# Mutating a minibinder against a Streptomyces LuxR family protein

The target is a regulatory LuxR family protein from Streptomyces.

Target sequence: MVEGSENAEKTGNDCAQPGELLRSQPPAPGDPSAINDLTRREREVLLLLSCAASNREIGQQLGIAERTAKAHLTSIMTKISVTSRTEAALFAYAHHRSIACCSTA

Starting binder: PSLLERNRASGRRIARELGALAVNLVYDSEEDVLIVLLEIRTRDVARMTRRAYRLKRRYGAEELEVHAEPDSDGSASMNANFIFSVQ

Predicted structure:
Amino acid sequence: MVEGSENAEKTGNDCAQPGELLRSQPPAPGDPSAINDLTRREREVLLLLSCAASNREIGQQLGIAERTAKAHLTSIMTKISVTSRTEAALFAYAHHRSIACCSTA
Amino acid sequence: PSLLERNRASGRRIARELGALAVNLVYDSEEDVLIVLLEIRTRDVARMTRRAYRLKRRYGAEELEVHAEPDSDGSASMNANFIFSVQ
């Protein structure tokens, strides 16, 4: 039993758990080098996804149909090498600065 | 050839005629639509928009969504999204 001995330094017991992976970095899913290959619209969709927007909400914000927002997300997932909306949202959250920085250029 | 395959061919022709920099064809089986996502760079958004609407009529797309944002160099990045019914 080795469970309790290393967590003494966080006696206030924040949200950290034994084996918390964030001390070095949890890898977000997806390929961040693909950010340079995203179109301006795809970056806009990803930034809205990082705010947990639904496809309906993305469509409303961008003035496109919900099914078109879904199609953009499908294309994005292929480019960034993820297979789910949840992974795409994690990618967008983890890399939001890089995604937003390209959209200002 | 199936209607889906004809619509894929139409989408690729539209992309070539508009000089699109990127094309993605996405089939949504739940709604039975093919969505053709085009990215275009142009210095004349109005002319390109008129061209896109002519192609919508010519190839029988059900819907066309067009959006453009100006770039710092006087050109614009434009999306033209054609939606084809597969039924």

All structures, and all verdicts on whether binding rises, falls or holds, are computed rather than measured.

## Candidate 1

Problem: What would you expect serine in place of the binder's Glu65 to do to binding, if anything?

Solution: It is predicted to weaken it. On strand 3, Glu65 lies against the target's Ile64 and Thr68 and hydrogen-bonds to Thr68 and the Ala65 backbone. Serine is probably too short to do the same, though the candidate has no reliable pose to confirm this. The starting design remains the incumbent.

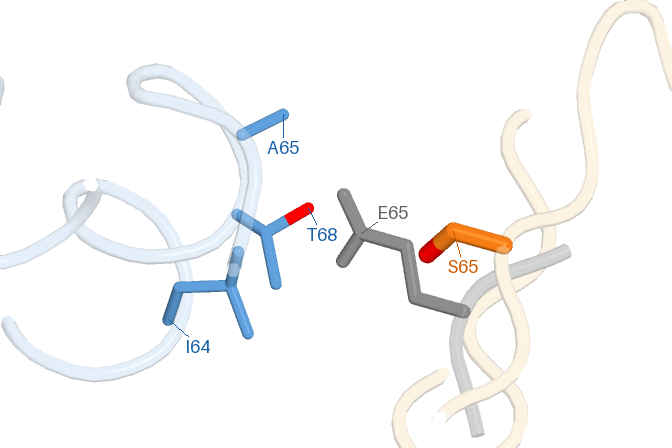
Serine (orange) in place of the binder's Glu65 (gray), with the target's Ile64, Ala65 and Thr68 in blue. The close-ups each come from a single predicted structure, whose polar contacts are dashed; only those that persist from model to model count as bonds in the text.

## Candidate 2

Problem: Consider serine in place of Val26 and tryptophan in place of Ile83 for the binder. Worth it?

Solution: Probably not; binding is predicted to fall. Val26 on strand 1 rests against the target's Ala71 and Thr74, and Ile83 on strand 4 against its Arg67. The candidate cannot be placed confidently. Serine may give up nonpolar contact, or tryptophan may crowd the interface.

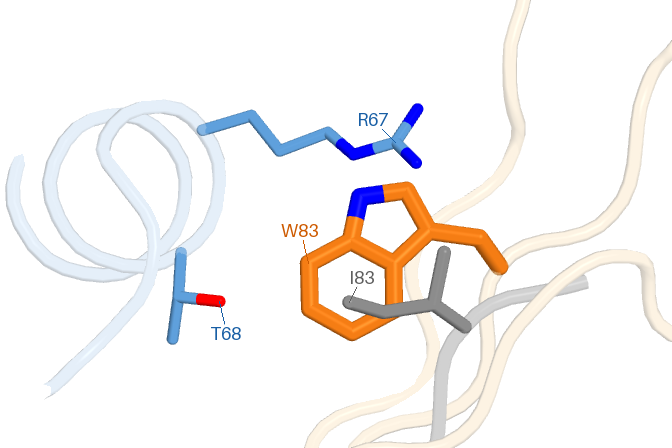
Tryptophan in place of Ile83, with the target's Arg67 and Thr68.

## Candidate 3

Problem: Give a verdict on tyrosine in place of both Glu65 and Asp71 in the binder: tighter, looser or the same?

Solution: Far looser, by prediction, with no dependable pose. Both sit on strand 3, but Asp71 only grazes the target's Arg40. The likelier cause is position 65, where an aromatic ring would struggle to reproduce glutamate's hydrogen bonds.

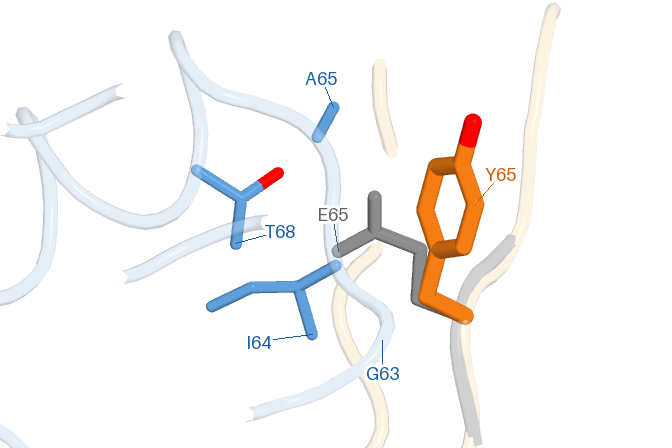
Tyrosine in place of Glu65, overlaid on the incumbent's pose, with the target's Ile64, Ala65 and Thr68.

## Candidate 4

Problem: Do phenylalanine in place of Asn24 and valine in place of Leu37 reduce the binder's affinity?

Solution: Yes, predicted affinity drops. Asn24 on strand 1 hydrogen-bonds to the target's Ser75, while Leu37 on strand 2 sits against its Ala71 and His72. Phenylalanine cannot make that bond and valine has less reach. Either could matter, and the new contacts are uncertain.

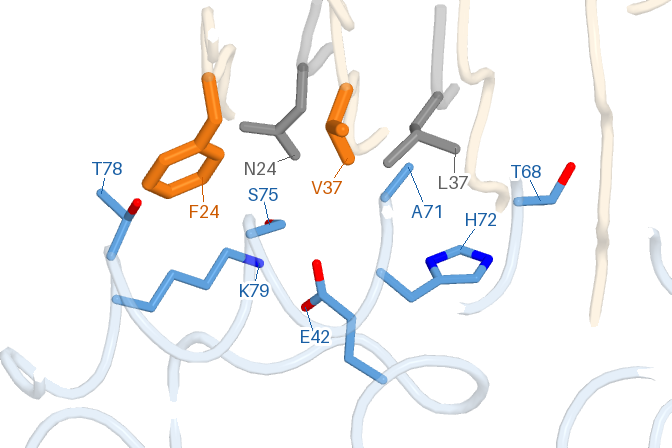
Phenylalanine in place of Asn24 and valine in place of Leu37, with the target's Ala71, His72 and Ser75.

## Candidate 5

Problem: With glutamine in place of His67 and aspartate in place of Ser77, does the binder hold the target more firmly than the incumbent does?

Solution: No, less firmly in the prediction. His67 on strand 3 contacts the target's Gly63 and Ile64, hydrogen-bonding to the Gly63 backbone. The binder's Ser77, on strand 4, just brushes the target's Arg40. Without a trustworthy pose or separate variants, neither the lost ring nor the added charge can take the blame.

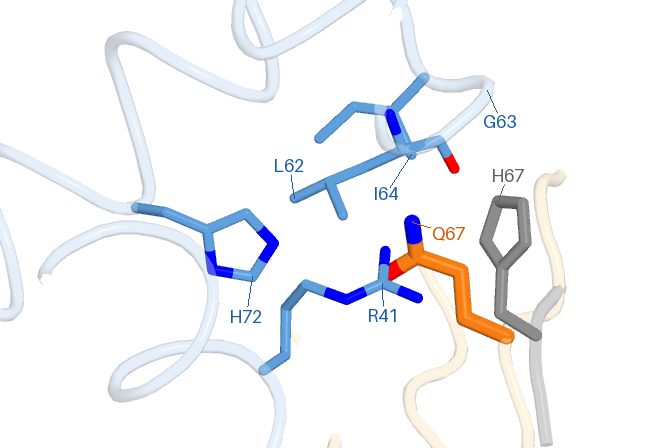
Glutamine in place of His67, overlaid on the incumbent's pose, with the target's Arg41, Gly63 and Ile64.

## Candidate 6

Problem: What would you expect from glutamate in place of Asp28 and tryptophan in place of Asn79 in the binder?

Solution: About the same predicted binding. On strand 1, Glu28 keeps the salt bridge to the target's Lys70 and adds packing against it. On strand 4, Trp79 lies against the target's Arg40 and Arg41, where asparagine hardly reaches Arg41. The extra contact brings no evident gain, so neither mutation is kept.

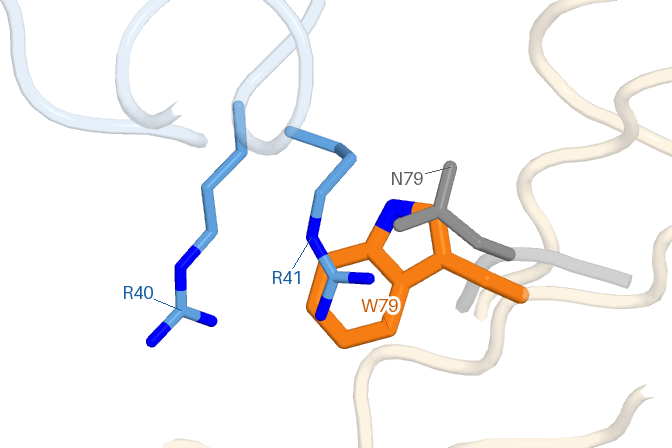
Tryptophan in place of Asn79, with the target's Arg40 and Arg41.

## Candidate 7

Problem: Is it worth giving the binder leucine in place of both Ile35 and Glu65?

Solution: Probably not; binding is predicted to fall sharply, and no clear pose emerges. Ile35 on strand 2 nestles against the target's Arg67 and Ala71, and leucine there changes shape but stays nonpolar. Leucine at 65 removes the side chain's hydrogen bonding, plausibly the greater cost.

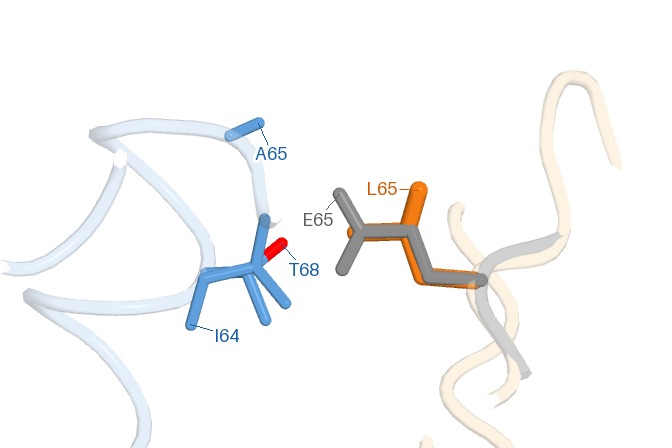
Leucine in place of Glu65, overlaid on the incumbent's pose, with the target's Ile64, Ala65 and Thr68.

## Candidate 8

Problem: Give a verdict on glutamine in place of the binder's Asn79: tighter, looser or the same?

Solution: About the same, as modelled. The longer amide turns a glancing contact with the target's Arg41 into packing and a hydrogen bond. As with tryptophan, reaching this arginine seems to add little, and the incumbent stays.

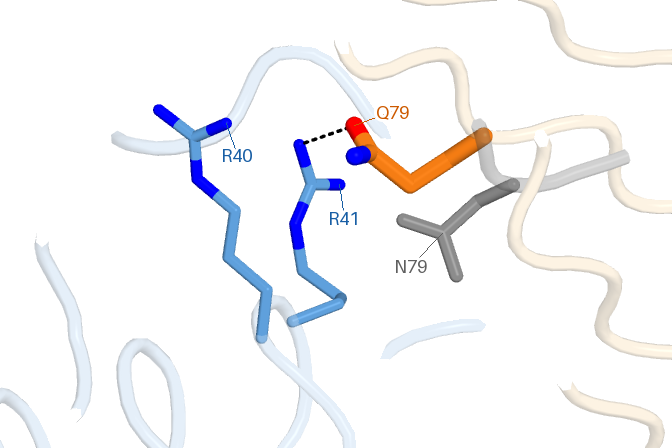
Glutamine in place of Asn79, with the target's Arg40 and Arg41.

## Candidate 9

Problem: Do isoleucine in place of Val26 and leucine in place of Glu65 reduce the binder's affinity?

Solution: Yes, a large loss is predicted, with the pose unresolved. Isoleucine adds a carbon where valine meets the target's Ala71 and Thr74. Leu65 has now fared badly with two different partners, suggesting that nonpolar bulk cannot replace hydrogen bonds to the target's Ala65 and Thr68.

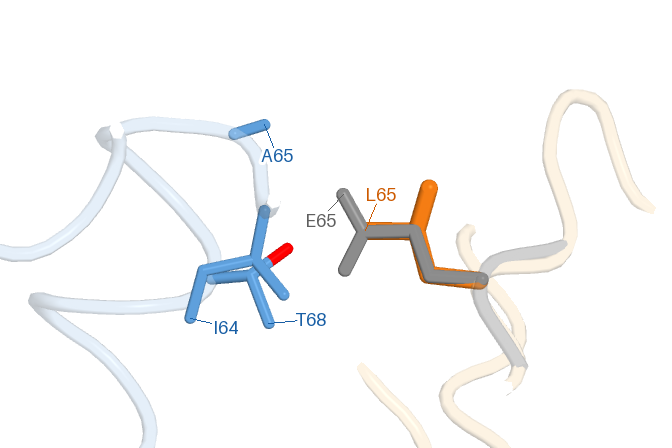
Leucine in place of Glu65, set on the incumbent's pose beside the target's Ile64, Ala65 and Thr68.

## Candidate 10

Problem: With aspartate in place of Glu31 and arginine in place of Ser77, does the binder grip more firmly than the incumbent?

Solution: No, about as firmly, by prediction. The loop residue Glu31 forms a salt bridge with the target's Arg67, which the shorter aspartate scarcely reaches. Arg77 gains contact with the target's Arg40 but brings like charges together. These effects may be small or may cancel; neither mutation is kept.

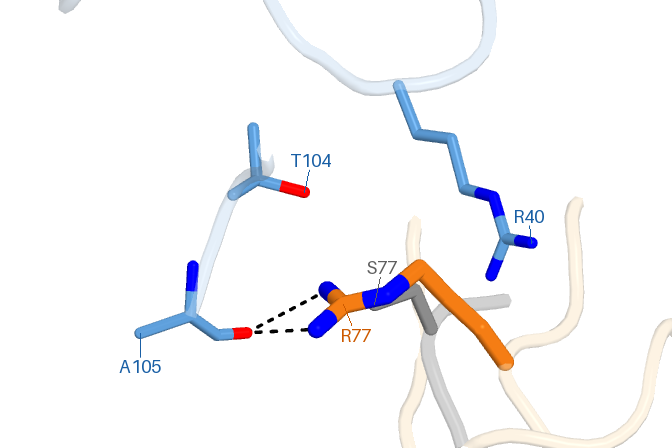
Arginine in place of Ser77, with the target's Arg40, Thr104 and Ala105.

## Candidate 11

Problem: What should asparagine in place of Glu31 and lysine in place of Glu65 do to the binder's hold?

Solution: They are expected to weaken it greatly, and the candidate finds no convincing pose. Asparagine gives up the salt bridge to the target's Arg67, but candidate 10 tolerates that loss. Suspicion falls on Lys65, whose positive tip cannot accept hydrogen bonds as glutamate does.

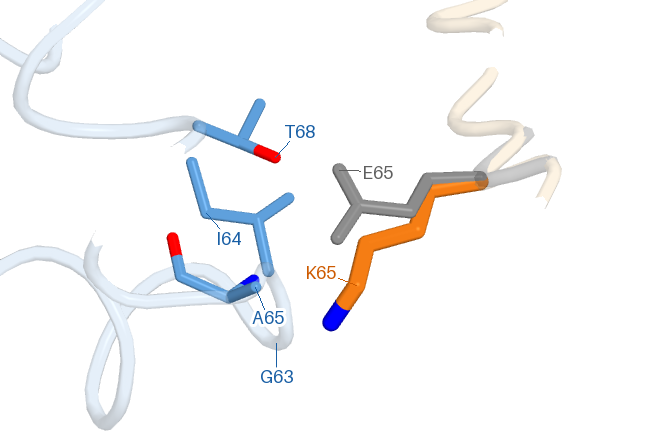
Lysine in place of Glu65, overlaid on the incumbent's pose, with the target's Ile64, Ala65 and Thr68.

## Candidate 12

Problem: Consider phenylalanine in place of the binder's Leu37. Worth it?

Solution: Not for binding; little change is expected. The ring keeps leucine's contacts with the target's Ala71 and His72 and adds Thr68, while the binder's Glu31 loses its packing and salt bridge with the target's Arg67. Position 37 apparently has room for a larger nonpolar group, but the incumbent stays.

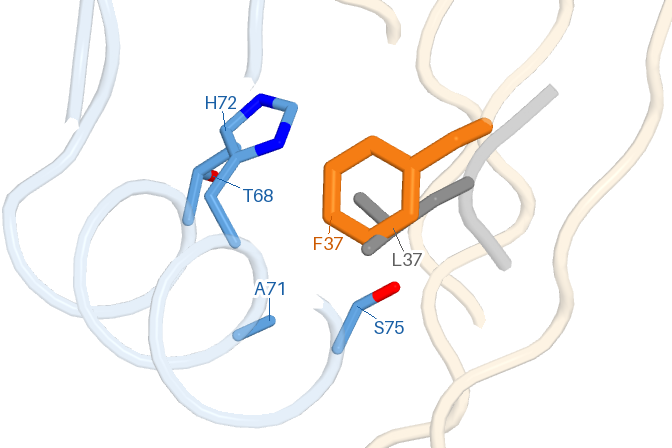
Phenylalanine in place of Leu37, with the target's Thr68, Ala71 and His72.

## Candidate 13

Problem: Give a verdict on arginine in place of both Glu39 and His67 in the binder: tighter, looser or the same?

Solution: Looser is the prediction. Glu39 on strand 2 hydrogen-bonds to the target's Thr39, and His67 to its Gly63 backbone. The arginines may disrupt these bonds or be repelled by the target's Arg40 and Arg41, but the pose is too uncertain to tell.

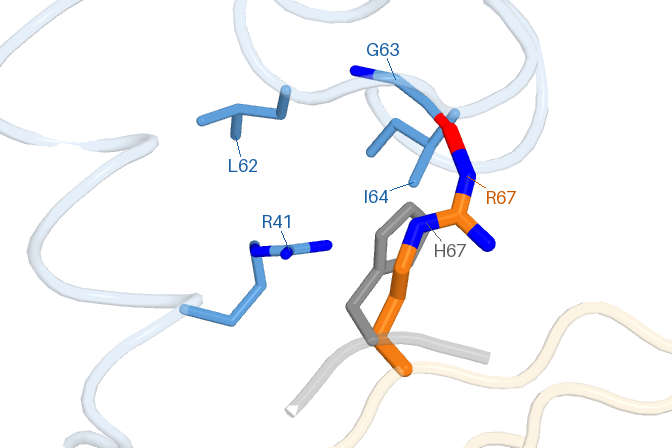
Arginine in place of His67, with the target's Arg41, Gly63 and Ile64.

## Candidate 14

Problem: Does leucine in place of Asp71 reduce the binder's affinity?

Solution: No, it raises predicted affinity, and this candidate becomes the incumbent. Both side chains only skim the target's Arg40 from strand 3, so the contacts do not explain the gain.

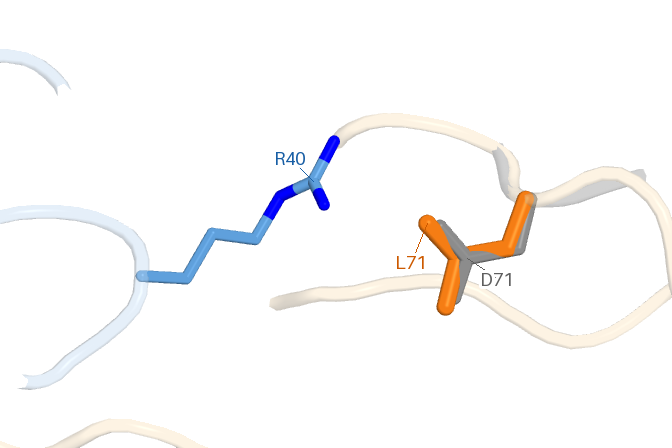
Leucine in place of Asp71, with the old binder laid onto the new pose near the target's Arg40.

## Candidate 15

Problem: With arginine in place of Glu17 and alanine in place of Leu25, does the binder hold on more firmly than the incumbent?

Solution: Yes, more firmly as modelled, and both mutations carry forward. Neither position 17 on helix 1 nor position 25 on strand 1 steadily touches the target, before or after. The binder's Glu65 regains the packing against the target's Ile64 and Thr68 seen in the starting design. The effect may therefore be indirect, and neither mutation can be credited alone.

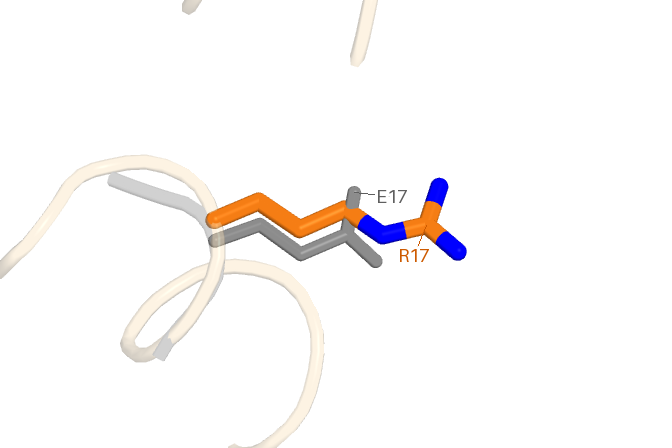
Arginine in place of Glu17, with no target residue near enough to draw.

## Candidate 16

Problem: What would you expect from aspartate in place of Glu30 and glutamine in place of His67 in the binder?

Solution: Stronger predicted binding, making this the incumbent. Asp30 preserves the loop's salt bridge to the target's Lys70. His67 by now only grazes the target's Arg41 and Leu62, whereas glutamine hydrogen-bonds to Arg41 and the Gly63 backbone. The binder's Glu39 also gains hydrogen bonds to the target's Thr39 and Arg40 backbone, plus packing against Arg40.

An amide both donates and accepts hydrogen bonds, which may suit this spot. Yet candidate 5 also carries Gln67 and loses, so the partner mutation or the background probably matters.

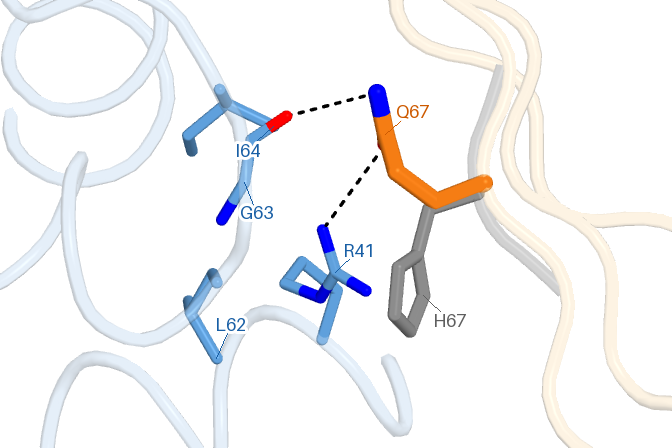
Glutamine in place of His67, with the target's Arg41, Leu62 and Gly63.

## Candidate 17

Problem: Are threonine in place of Leu37 and glutamine in place of Glu39 worthwhile for the binder?

Solution: Probably not; a steep fall in binding is predicted. Thr37 loses leucine's packing against the target's Ala71 and His72 and merely brushes its Thr39. Gln39 makes no lasting contact, where glutamate holds the target's Thr39, Arg40 and Arg41. The pose shifts: the binder's Asn24 loses the target's Glu42 and Ser75, while its Val26 picks up Ser75 and its Asp28 reaches the target's Ala71 and Thr74. These new contacts apparently do not compensate.

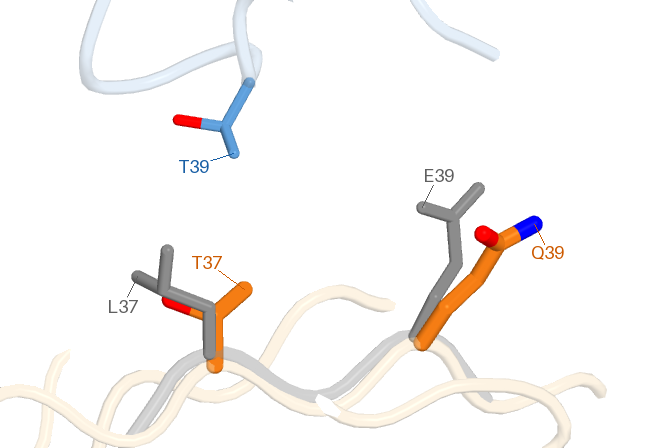
Glutamine in place of Glu39 and threonine in place of Leu37, with the old binder laid onto the new pose near the target's Thr39.

## Candidate 18

Problem: Give a verdict on glutamine in place of the binder's Glu39 alone: tighter, looser or the same?

Solution: Far looser, by prediction, so the incumbent stands. Glutamate hydrogen-bonds to the target's Thr39 and the backbone of Arg40 and Arg41, and lies against Arg40. Glutamine makes only faint contact with all three. Since the side chains are similar in size, the site probably needs a charged carboxylate with two accepting oxygens.

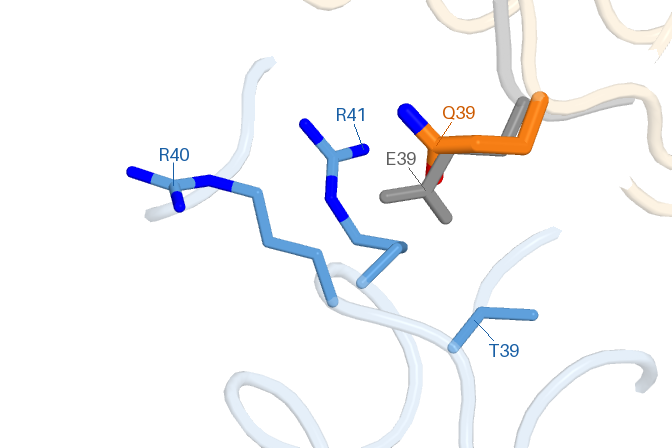
Glutamine in place of Glu39, with the target's Thr39, Arg40 and Arg41.

## The final design and what the target favors

Candidate 16 is the best overall, with far better predicted binding than the start. It carries arginine in place of Glu17, alanine in place of Leu25, aspartate in place of Glu30, glutamine in place of His67 and leucine in place of Asp71.

Final binder: PSLLERNRASGRRIARRLGALAVNAVYDSDEDVLIVLLEIRTRDVARMTRRAYRLKRRYGAEELEVQAEPLSDGSASMNANFIFSVQ

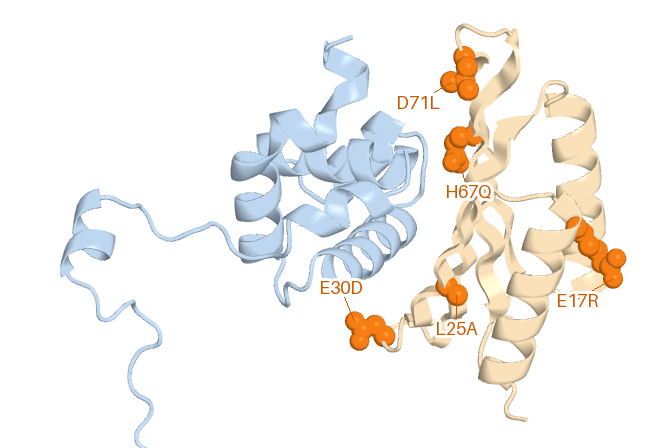
The whole final complex, with the target pale blue, the binder pale orange and the side chains that differ from the start as orange spheres.

The predictions most clearly favor glutamate at binder positions 39 and 65, each hydrogen-bonded to a target threonine and nearby backbone. The favored design also sets nonpolar Val26, Ile35 and Leu37 around the target's Ala71, with phenylalanine tolerated at 37. Its Asn24 and Gln67 supply amide hydrogen bonds. Acids at 28 and 30 pair with the target's Lys70, and those at 31 and 63 with its Arg67, although the bridge from 31 appears dispensable.

The predictions argue against neutralizing the binder's Glu39, or replacing its Glu65 with a short, nonpolar, aromatic or positive side chain. Shrinking position 26 or 37 is also suspect, though seen only alongside other mutations. Extra contact from positions 77 and 79 offers no evident gain, whereas Leu71 and the pairing of Arg17 with Ala25 are favored despite little or no contact with the target.